Designing a nanobody against the Rieske domain of YhfW

The target is the Rieske domain of YhfW, a putative 2Fe-2S iron-sulfur protein from Bacillus subtilis.

Target sequence: KPDVQFEDISPGEGKAVTINGRRAGAFRDETGCLHLVDTTCTHLGCEVEWNDSEHTWDCPCHGSRFKPSGEVVEGPAIKPLKQIDLD

The binder is a 125-residue nanobody, starting from this sequence: QVQLVESGGGVVQPGRSLRLSCAASGSSSGLKYMGWYRQAPGKQRELVASIYVRYGRTNYADSVKGRFTISRDNSKNTMYLQMNSLKPEDTAVYYCYAASKRGLYYGSYRYYDYWGQGTQVTVSS

Here is the predicted structure of the unmutated complex.
């Protein structure tokens, strides 16, 4: 419900969040930095889900998979997840 | 690095007001997002209110809408939380939070975040 809740995200963990009323994903890397991505799959727009076992964002619709920072790992998507700018 | 210092907490009766301040110091030029979180004993920390630095967009938890107002003074690098019509359920330690953008890193934006030490707000008769 809150717009952003970062305190529950440990290094190596990704979590679905809401930013500016839009669905998003937050990943905290091992240096403690947050990476914020739009969880809209770039293939056909399904919401991706965090896969804690593989450390990927996985699209349940057609099997696209993305690195924590949004880069494509497995198609059919060919474009990375959009980066969220907190501006 | 950014340091956040909260002030303005205290003990007040139900229905009264308090104003919290959070002063940001250090390398604060990259701050993009600031917020107030609170944690009551035995509960998880929750977002109370947030503000985006550039365009000033604010967000509030449903439990405080219409009673609390977040604001920021850019000239003083200070964020405020005006808390009106306080209720016993607002009793908690209130924490200042900030996120700073460090630019692109391997094709993605990185954010460093920072927490203050907290200030106690107690609402009781």
């Amino acid at each position: 419900k809150p717009d952003v809740q970062f305190e529950d995200i440990s290094p190596g963990e990704g979590k679905a969040v809401t930013i500016n009323g839009r669905r998003a994903g937050a990943f905290r890397d091992e240096t403690g930095c947050l990476h914020l991505v739009d969880t809209t799959c770039t293939h056909l727009g399904c919401e991706v889900e965090w896969n804690d076992s593989e450390h990927t964002w996985d699209c349940p619709c057609h099997g696209s998979r993305f690195k924590p920072s949004g880069e494509v790992v497995e198609g059919p998507a060919i474009k990375p997840l959009k980066q969220i700018d907190l501006d | 690095q950014v340091q956040l210092v909260e002030s303005g907490g205290g003990v007040v009766q139900p229905g009264r007001s308090l104003r919290l301040s959070c002063a940001a110091s250090g390398s604060s030029s990259g701050l993009k997002y600031m917020g107030w979180y609170r944690q009551a004993p035995g509960k998880q920390r929750e977002l109370v209110a947030s503000i985006y630095v550039r365009y000033g967009r604010t967000n509030y938890a449903d439990s405080v809408k219409g009673r609390f107002t977040i604001s920021r003074d850019n000239s003083k690098n200070t964020m405020y939380l005006q808390m009106n019509s306080l209720k016993p359920e607002d009793t908690a330690v209130y924490y200042c939070y900030a996120a700073s953008k460090r630019g692109l890193y391997y094709g993605s934006y990185r954010y460093y975040d920072y927490w203050g030490q907290g200030t106690q707000v107690t609402v009781s008769s």

The site combines strand residues, including Arg28 and Cys33 to Leu36, with loops near both ends of the target. It offers hydrophobic side chains (Phe6, Leu34, Leu36, Leu86) and acidic ones (Asp3, Glu7, Asp85, Asp87). Numbering runs sequentially along each chain and follows no antibody scheme. All structures and binding outcomes here come from computation, and none has been measured.

1. Is it correct to say that p.Tyr111Phe, in CDR3, outperforms the starting design in predicted binding? Result: Correct, by a large margin. The binder's Tyr111 lies against target Leu36 and Leu86 and hydrogen-bonds to the backbone of Ile84 and Leu86. Phenylalanine gives up those bonds but keeps both leucine contacts and a backbone-to-backbone bond with target Leu34, and adds contact with Asp85. This hydrophobic spot probably suits a ring with no hydroxyl to bury. The variant becomes the best design so far.

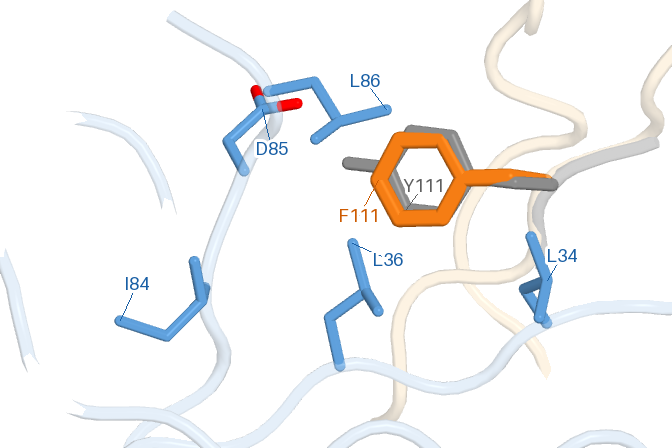
The p.Tyr111Phe substitution near target Leu34, Leu36 and Leu86, with the old side chain gray, the new one orange and target residues blue. These views use one predicted model apiece and draw its polar contacts as dashes; some don't hold up in repeat predictions, and the text doesn't count them.

2. Is the variant with p.Tyr52Glu and p.Tyr55Ile, both in CDR2, predicted to be the better binder? Result: No, predicted far worse. The binder's Tyr52 touches target Ile19, Asn20, Leu86 and Asp87 and hydrogen-bonds to the Asn20 backbone, while its Tyr55 rests against Asp87. The variant has no reliable modelled placement. Glutamate may be repelled by target Asp87, but the two effects cannot be separated.

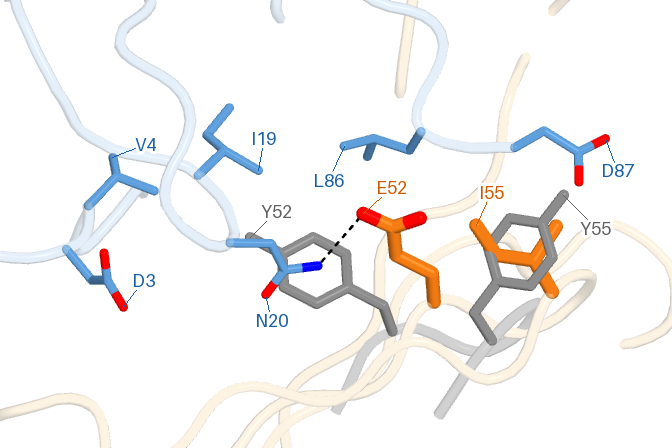
The p.Tyr52Glu and p.Tyr55Ile substitutions near target Ile19, Asn20, Leu86 and Asp87.

3. Do p.Tyr52Trp in CDR2 and p.Lys101Thr in CDR3 together help or hurt predicted binding? Result: They hurt greatly. Threonine cannot replace the salt bridge from the binder's Lys101 to target Asp85, and tryptophan may crowd the space beside target Asn20 and Leu86. Either could be responsible, and the modelled complex is too uncertain to show new contacts.

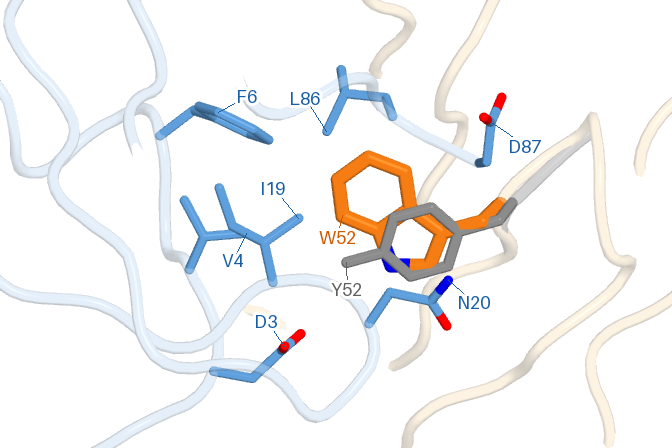
The p.Tyr52Trp substitution, laid onto the earlier design's pose, near target Ile19, Asn20 and Leu86.

4. Would p.Tyr33Trp, in CDR1, leave the binder binding any differently from the best design so far? Result: Yes, far more weakly in the prediction. The binder's Tyr33 contacts target Phe6 and Leu86. With tryptophan, no dependable binding arrangement emerges, perhaps because its rigid double ring is too wide for the space.

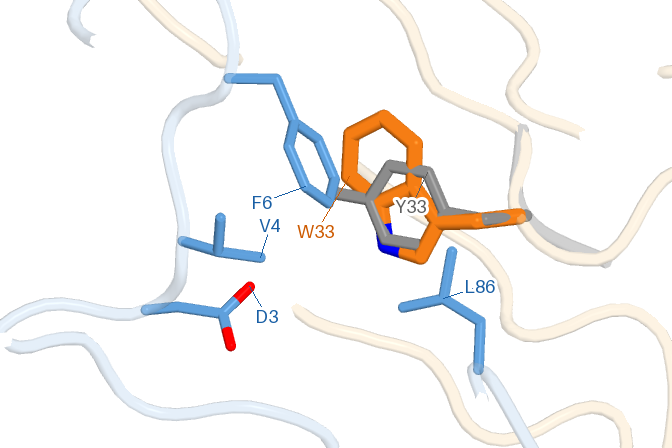
The p.Tyr33Trp substitution, laid onto the earlier design's pose, near target Phe6 and Leu86.

5. Is it correct to say that p.Asn59Leu in CDR2 with p.Tyr97Met in CDR3 outperforms the best design so far? Result: Incorrect; it is predicted to underperform badly. The binder's Asn59 touches target Asp3, and its Tyr97 touches target Phe6. The variant cannot be placed with confidence. Putting a nonpolar group beside an acid could be costly, as could losing an aromatic contact.

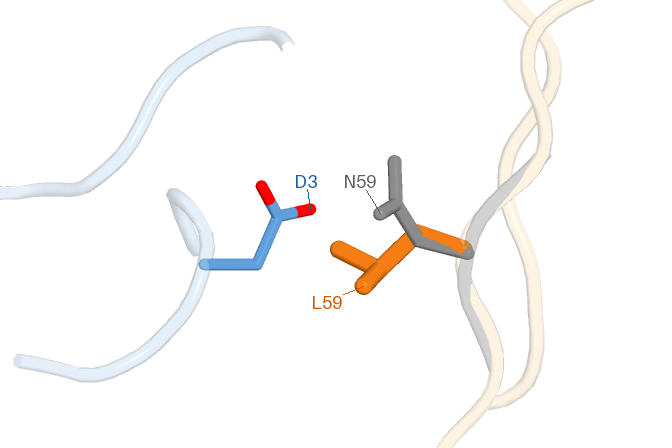
The p.Asn59Leu substitution, laid onto the earlier design's pose, near target Asp3.

6. Is the p.Tyr33Gly variant predicted to be the better binder? Result: No, predicted far worse. Glycine removes the side chain that meets target Phe6 and Leu86, and the binding geometry becomes uncertain. An empty space or a more flexible CDR1 may be the cause.

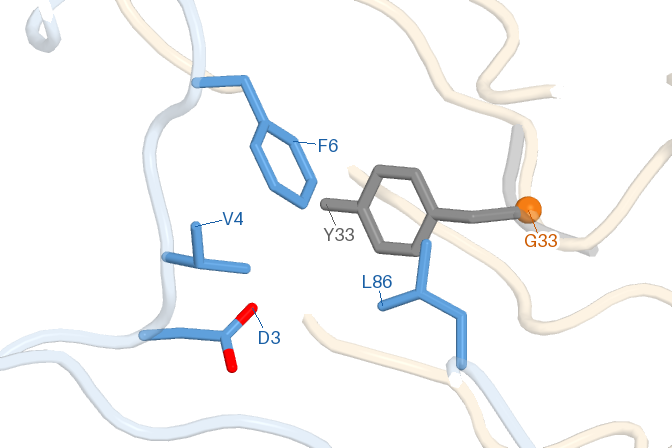
The p.Tyr33Gly substitution, laid onto the earlier design's pose, near target Phe6 and Leu86.

7. Does p.Tyr52His help or hurt predicted binding? Result: It hurts greatly. No trustworthy complex emerges, and this time the change at binder position 52 stands alone. Shorter and more polar than tyrosine, histidine probably cannot both cover target Ile19 and Leu86 and reach the Asn20 backbone.

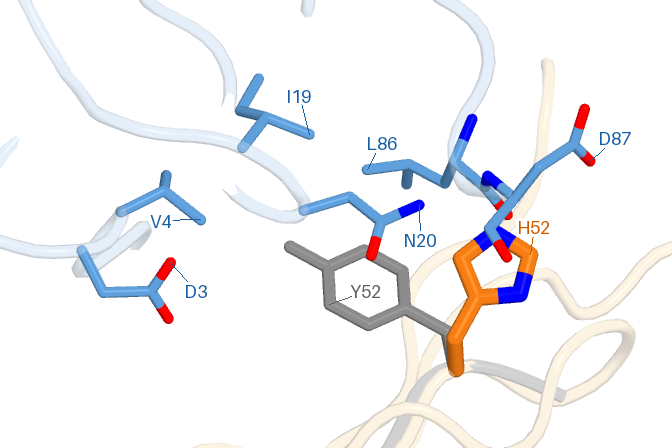
The p.Tyr52His substitution, laid onto the earlier design's pose, near target Ile19, Asn20 and Leu86.

8. Would p.Phe111Leu change how the binder is expected to bind? Result: Yes, it is predicted to bind far more weakly. Leucine keeps the backbone bond to target Leu34 and touches Leu34, Leu36 and Leu86, but no longer reaches Asp85. The binder's Lys101 also loses its salt bridge to that aspartate. Hydrophobicity alone seems insufficient here, and a flat ring probably fills the space better.

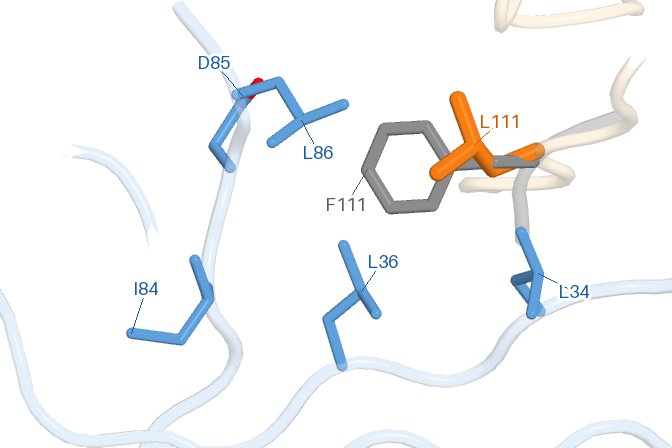
The p.Phe111Leu substitution near target Leu34, Leu36, Asp85 and Leu86.

9. Is it correct to say that p.Arg54Ser in CDR2 with p.Tyr109Phe in CDR3 outperforms the best design so far? Result: Incorrect; its predicted binding is much poorer. The binder's Arg54 only grazes target Asp87, whereas serine hydrogen-bonds to it. Binder position 109 keeps contact with target Asp85 but loses Gln83 and Ile84, and the binder's Lys32 loses a salt bridge to Asp85. Removing a positive charge near these acids may matter, though neither substitution is tested alone.

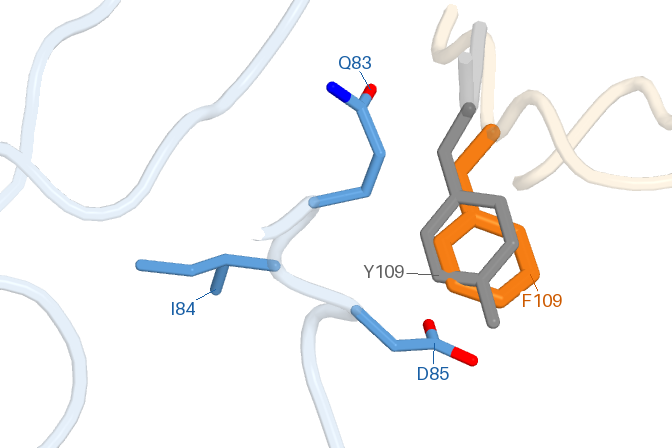
The p.Tyr109Phe substitution near target Gln83, Ile84 and Asp85.

10. Is the variant with p.Phe111Leu and p.Tyr112Phe, neighbors in CDR3, predicted to be the better binder? Result: No, predicted far worse. Either ring at binder position 112 touches target Cys33, while the binder's Leu111 again misses target Asp85. Trial 8 suggests that the leucine is enough to explain the drop, leaving the effect of the other substitution unknown.

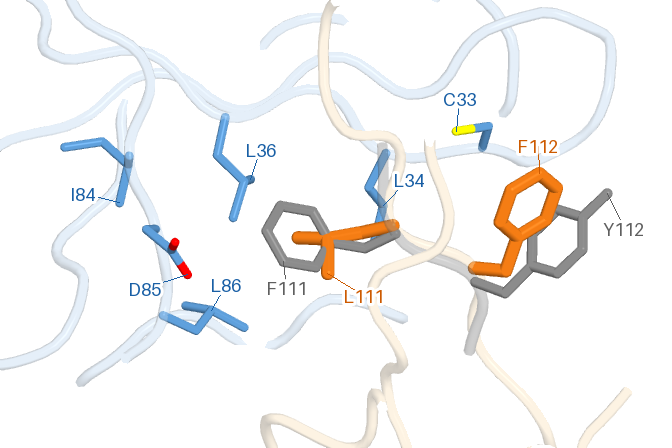
The p.Phe111Leu and p.Tyr112Phe substitutions near target Cys33, Leu34, Leu36 and Leu86.

11. Do p.Tyr97Asn and p.Tyr106Ser, both in CDR3, help or hurt predicted binding? Result: They hurt greatly, leaving no credible modelled complex. The binder's Tyr97 meets target Phe6, whereas its Tyr106 has no lasting target contact. That makes the small, polar asparagine the likelier cause, although the serine could alter the loop's shape.

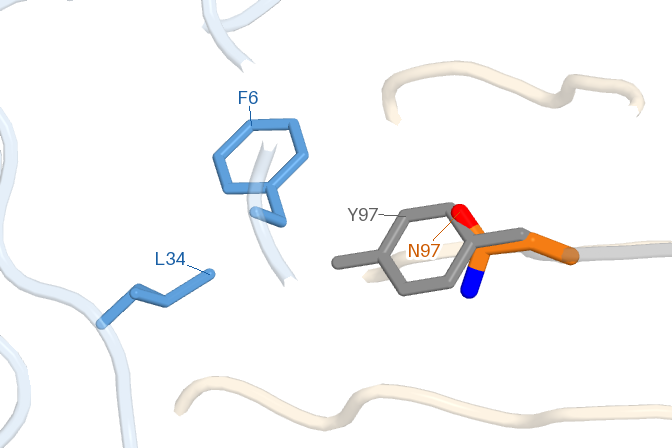
The p.Tyr97Asn substitution, laid onto the earlier design's pose, near target Phe6 and Leu34.

12. Would p.Tyr33Arg in CDR1 with p.Ala99Val in CDR3 leave the binder binding any differently? Result: Yes, more strongly in the prediction. At binder position 33, arginine keeps contact with target Phe6 but loses Leu86. At position 99, alanine only brushes target Leu86, while valine meets both Phe6 and Leu86, plausibly filling a hydrophobic gap. The binder's Tyr37 and Tyr97 gain contacts with target Glu7, though its Arg45 loses a salt bridge there. Both substitutions join Phe111 in the best design so far.

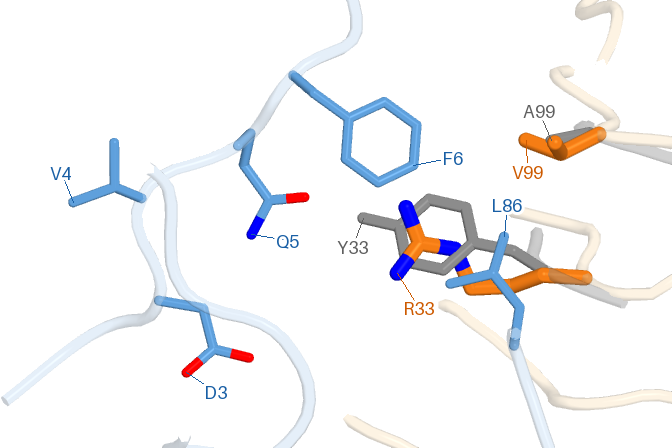
The p.Tyr33Arg and p.Ala99Val substitutions near target Phe6 and Leu86.

13. Is it correct to say that the reversion p.Arg33Tyr outperforms the best design so far? Result: Incorrect; predicted performance is on par. The restored tyrosine touches target Val4 instead of Phe6. Since undoing the arginine makes little difference, the gain in trial 12 appears to come from the binder's Val99. The design with Arg33 is retained.

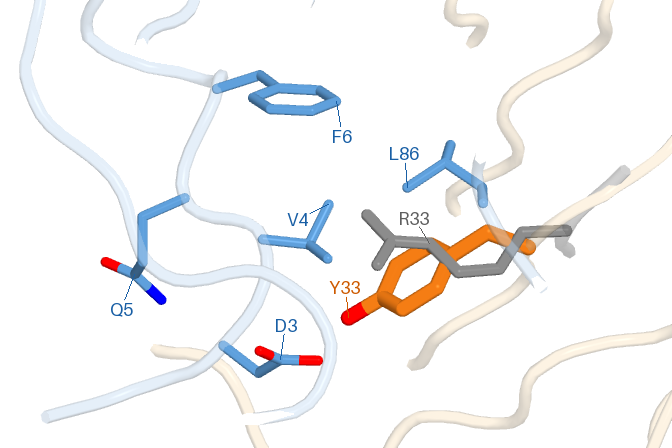
The p.Arg33Tyr substitution near target Val4 and Phe6.

14. Is the variant with p.Arg33Tyr and p.Tyr109Phe predicted to be the better binder? Result: No, predicted comparable. The binder's Tyr33 again meets target Val4. Its Phe109 preserves the tyrosine's contacts with target Gln83, Ile84 and Asp85, including a hydrogen bond from the binder's backbone to Gln83. The hydroxyl seems dispensable here, which casts suspicion on p.Arg54Ser in trial 9, although that design differs elsewhere.

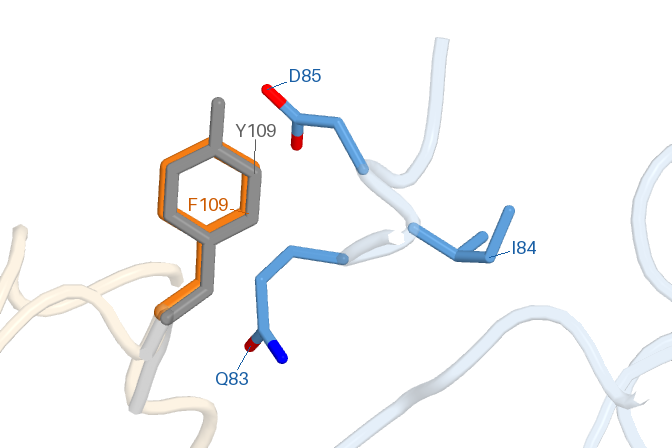
The p.Tyr109Phe substitution near target Gln83, Ile84 and Asp85.

15. Does p.Tyr97Leu help or hurt predicted binding? Result: It hurts greatly. Leucine still touches target Glu7, as the tyrosine does, but the binder's Val99 loses target Phe6, its Asp113 loses Leu34, and its Trp115 loses Glu7. The tyrosine may support the surrounding interface, which would also fit the methionine and asparagine variants.

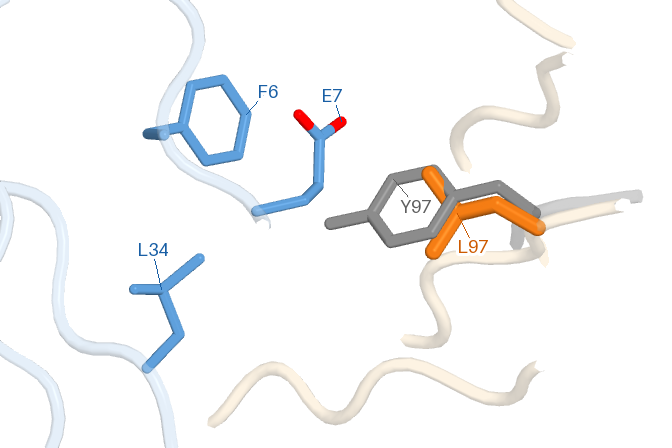
The p.Tyr97Leu substitution near target Phe6, Glu7 and Leu34.

16. Would p.Arg33Tyr with p.Arg57Val, in CDR2, leave the binder binding any differently? Result: No, essentially no differently in the prediction. Tyrosine takes over the arginine's contact with target Phe6. At binder position 57, valine rests against target Asn20 where arginine forms a hydrogen bond, so that bond appears unnecessary.

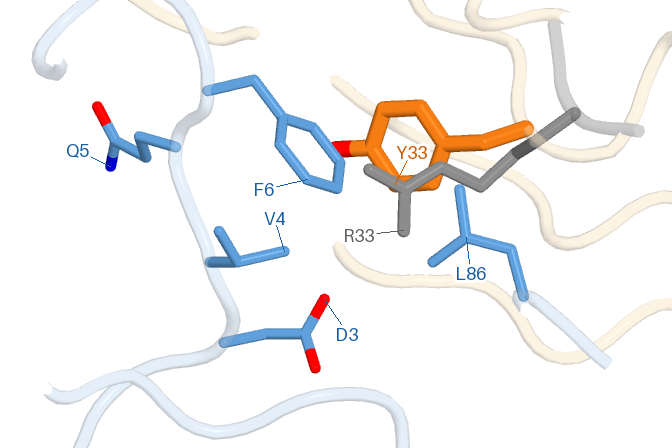
The p.Arg33Tyr substitution near target Val4, Phe6 and Leu86.

17. Is it correct to say that p.Tyr109Lys outperforms the best design so far? Result: Incorrect; it is predicted to fall far short. Lysine forms a salt bridge with target Asp85 and still touches Gln83, but loses the Ile84 contact and the hydrogen bond to Gln83. A ring lying along this target loop is apparently worth more than an extra charge pair.

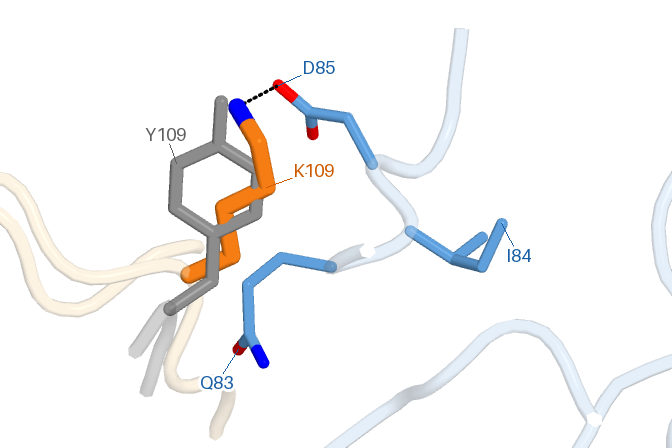
The p.Tyr109Lys substitution near target Gln83, Ile84 and Asp85.

18. Is the variant with p.Val99Leu and p.Tyr109Phe predicted to be the better binder? Result: No, predicted far worse. The binder's Leu99 still meets target Phe6 and Leu86, and its Phe109 keeps the tyrosine's contacts, so these contacts do not explain the drop. Because the phenylalanine is tolerated in trial 14, the likelier cause is leucine being too long for the space that valine fills.

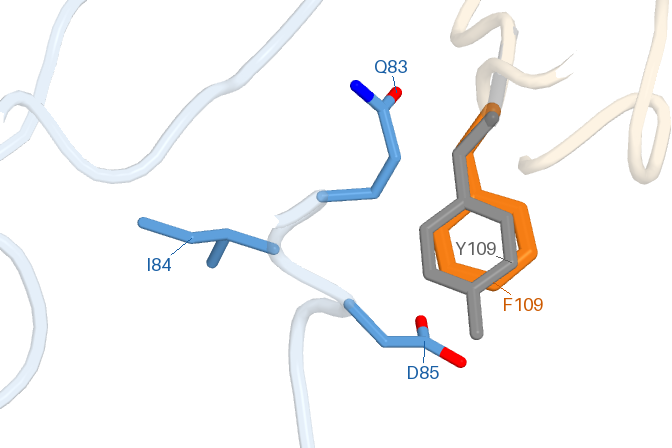
The p.Tyr109Phe substitution near target Gln83, Ile84 and Asp85.

The best design overall comes from trial 12. It carries p.Tyr33Arg, p.Ala99Val and p.Tyr111Phe, has a confidently modelled interface, and is predicted to bind far better than the starting design.

Final sequence: QVQLVESGGGVVQPGRSLRLSCAASGSSSGLKRMGWYRQAPGKQRELVASIYVRYGRTNYADSVKGRFTISRDNSKNTMYLQMNSLKPEDTAVYYCYAVSKRGLYYGSYRFYDYWGQGTQVTVSS

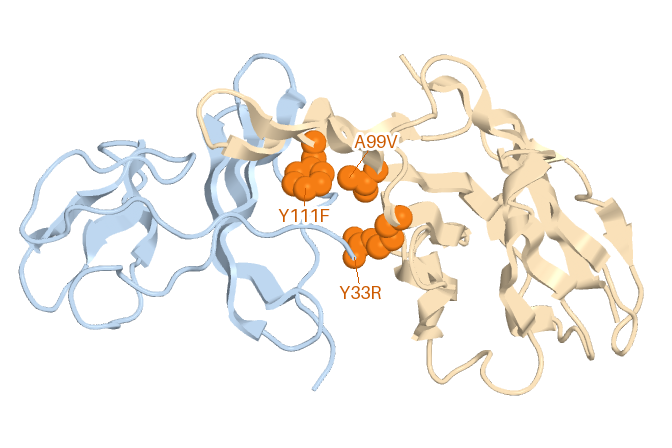
The whole final complex, with the target pale blue, the binder pale orange and side chains that differ from the start as orange spheres.

The predictions favor a closely fitted hydrophobic center. At binder position 111, phenylalanine suits target Leu34, Leu36 and Leu86 better than tyrosine or leucine. At position 99, valine appears to be the right size for target Phe6 and Leu86, with alanine too small and leucine probably too long.

Around that center, they favor keeping the binder's Tyr52 beside target Asn20 and Leu86, its Tyr97 beside Glu7, and tyrosine or phenylalanine at position 109 along Gln83 to Asp85. Binder position 33 accepts arginine or tyrosine, and position 57 appears to tolerate valine. The binder's Lys32, Arg54 and Lys101 pair with target Asp85 and Asp87, and its Asp113 with target Arg28. These charges seem worth preserving, although none is tested alone.

The predictions argue against tryptophan or glycine at binder position 33, against replacing the rings at 52, 97 and 111 with smaller side chains, and against trading the ring at 109 for a salt bridge.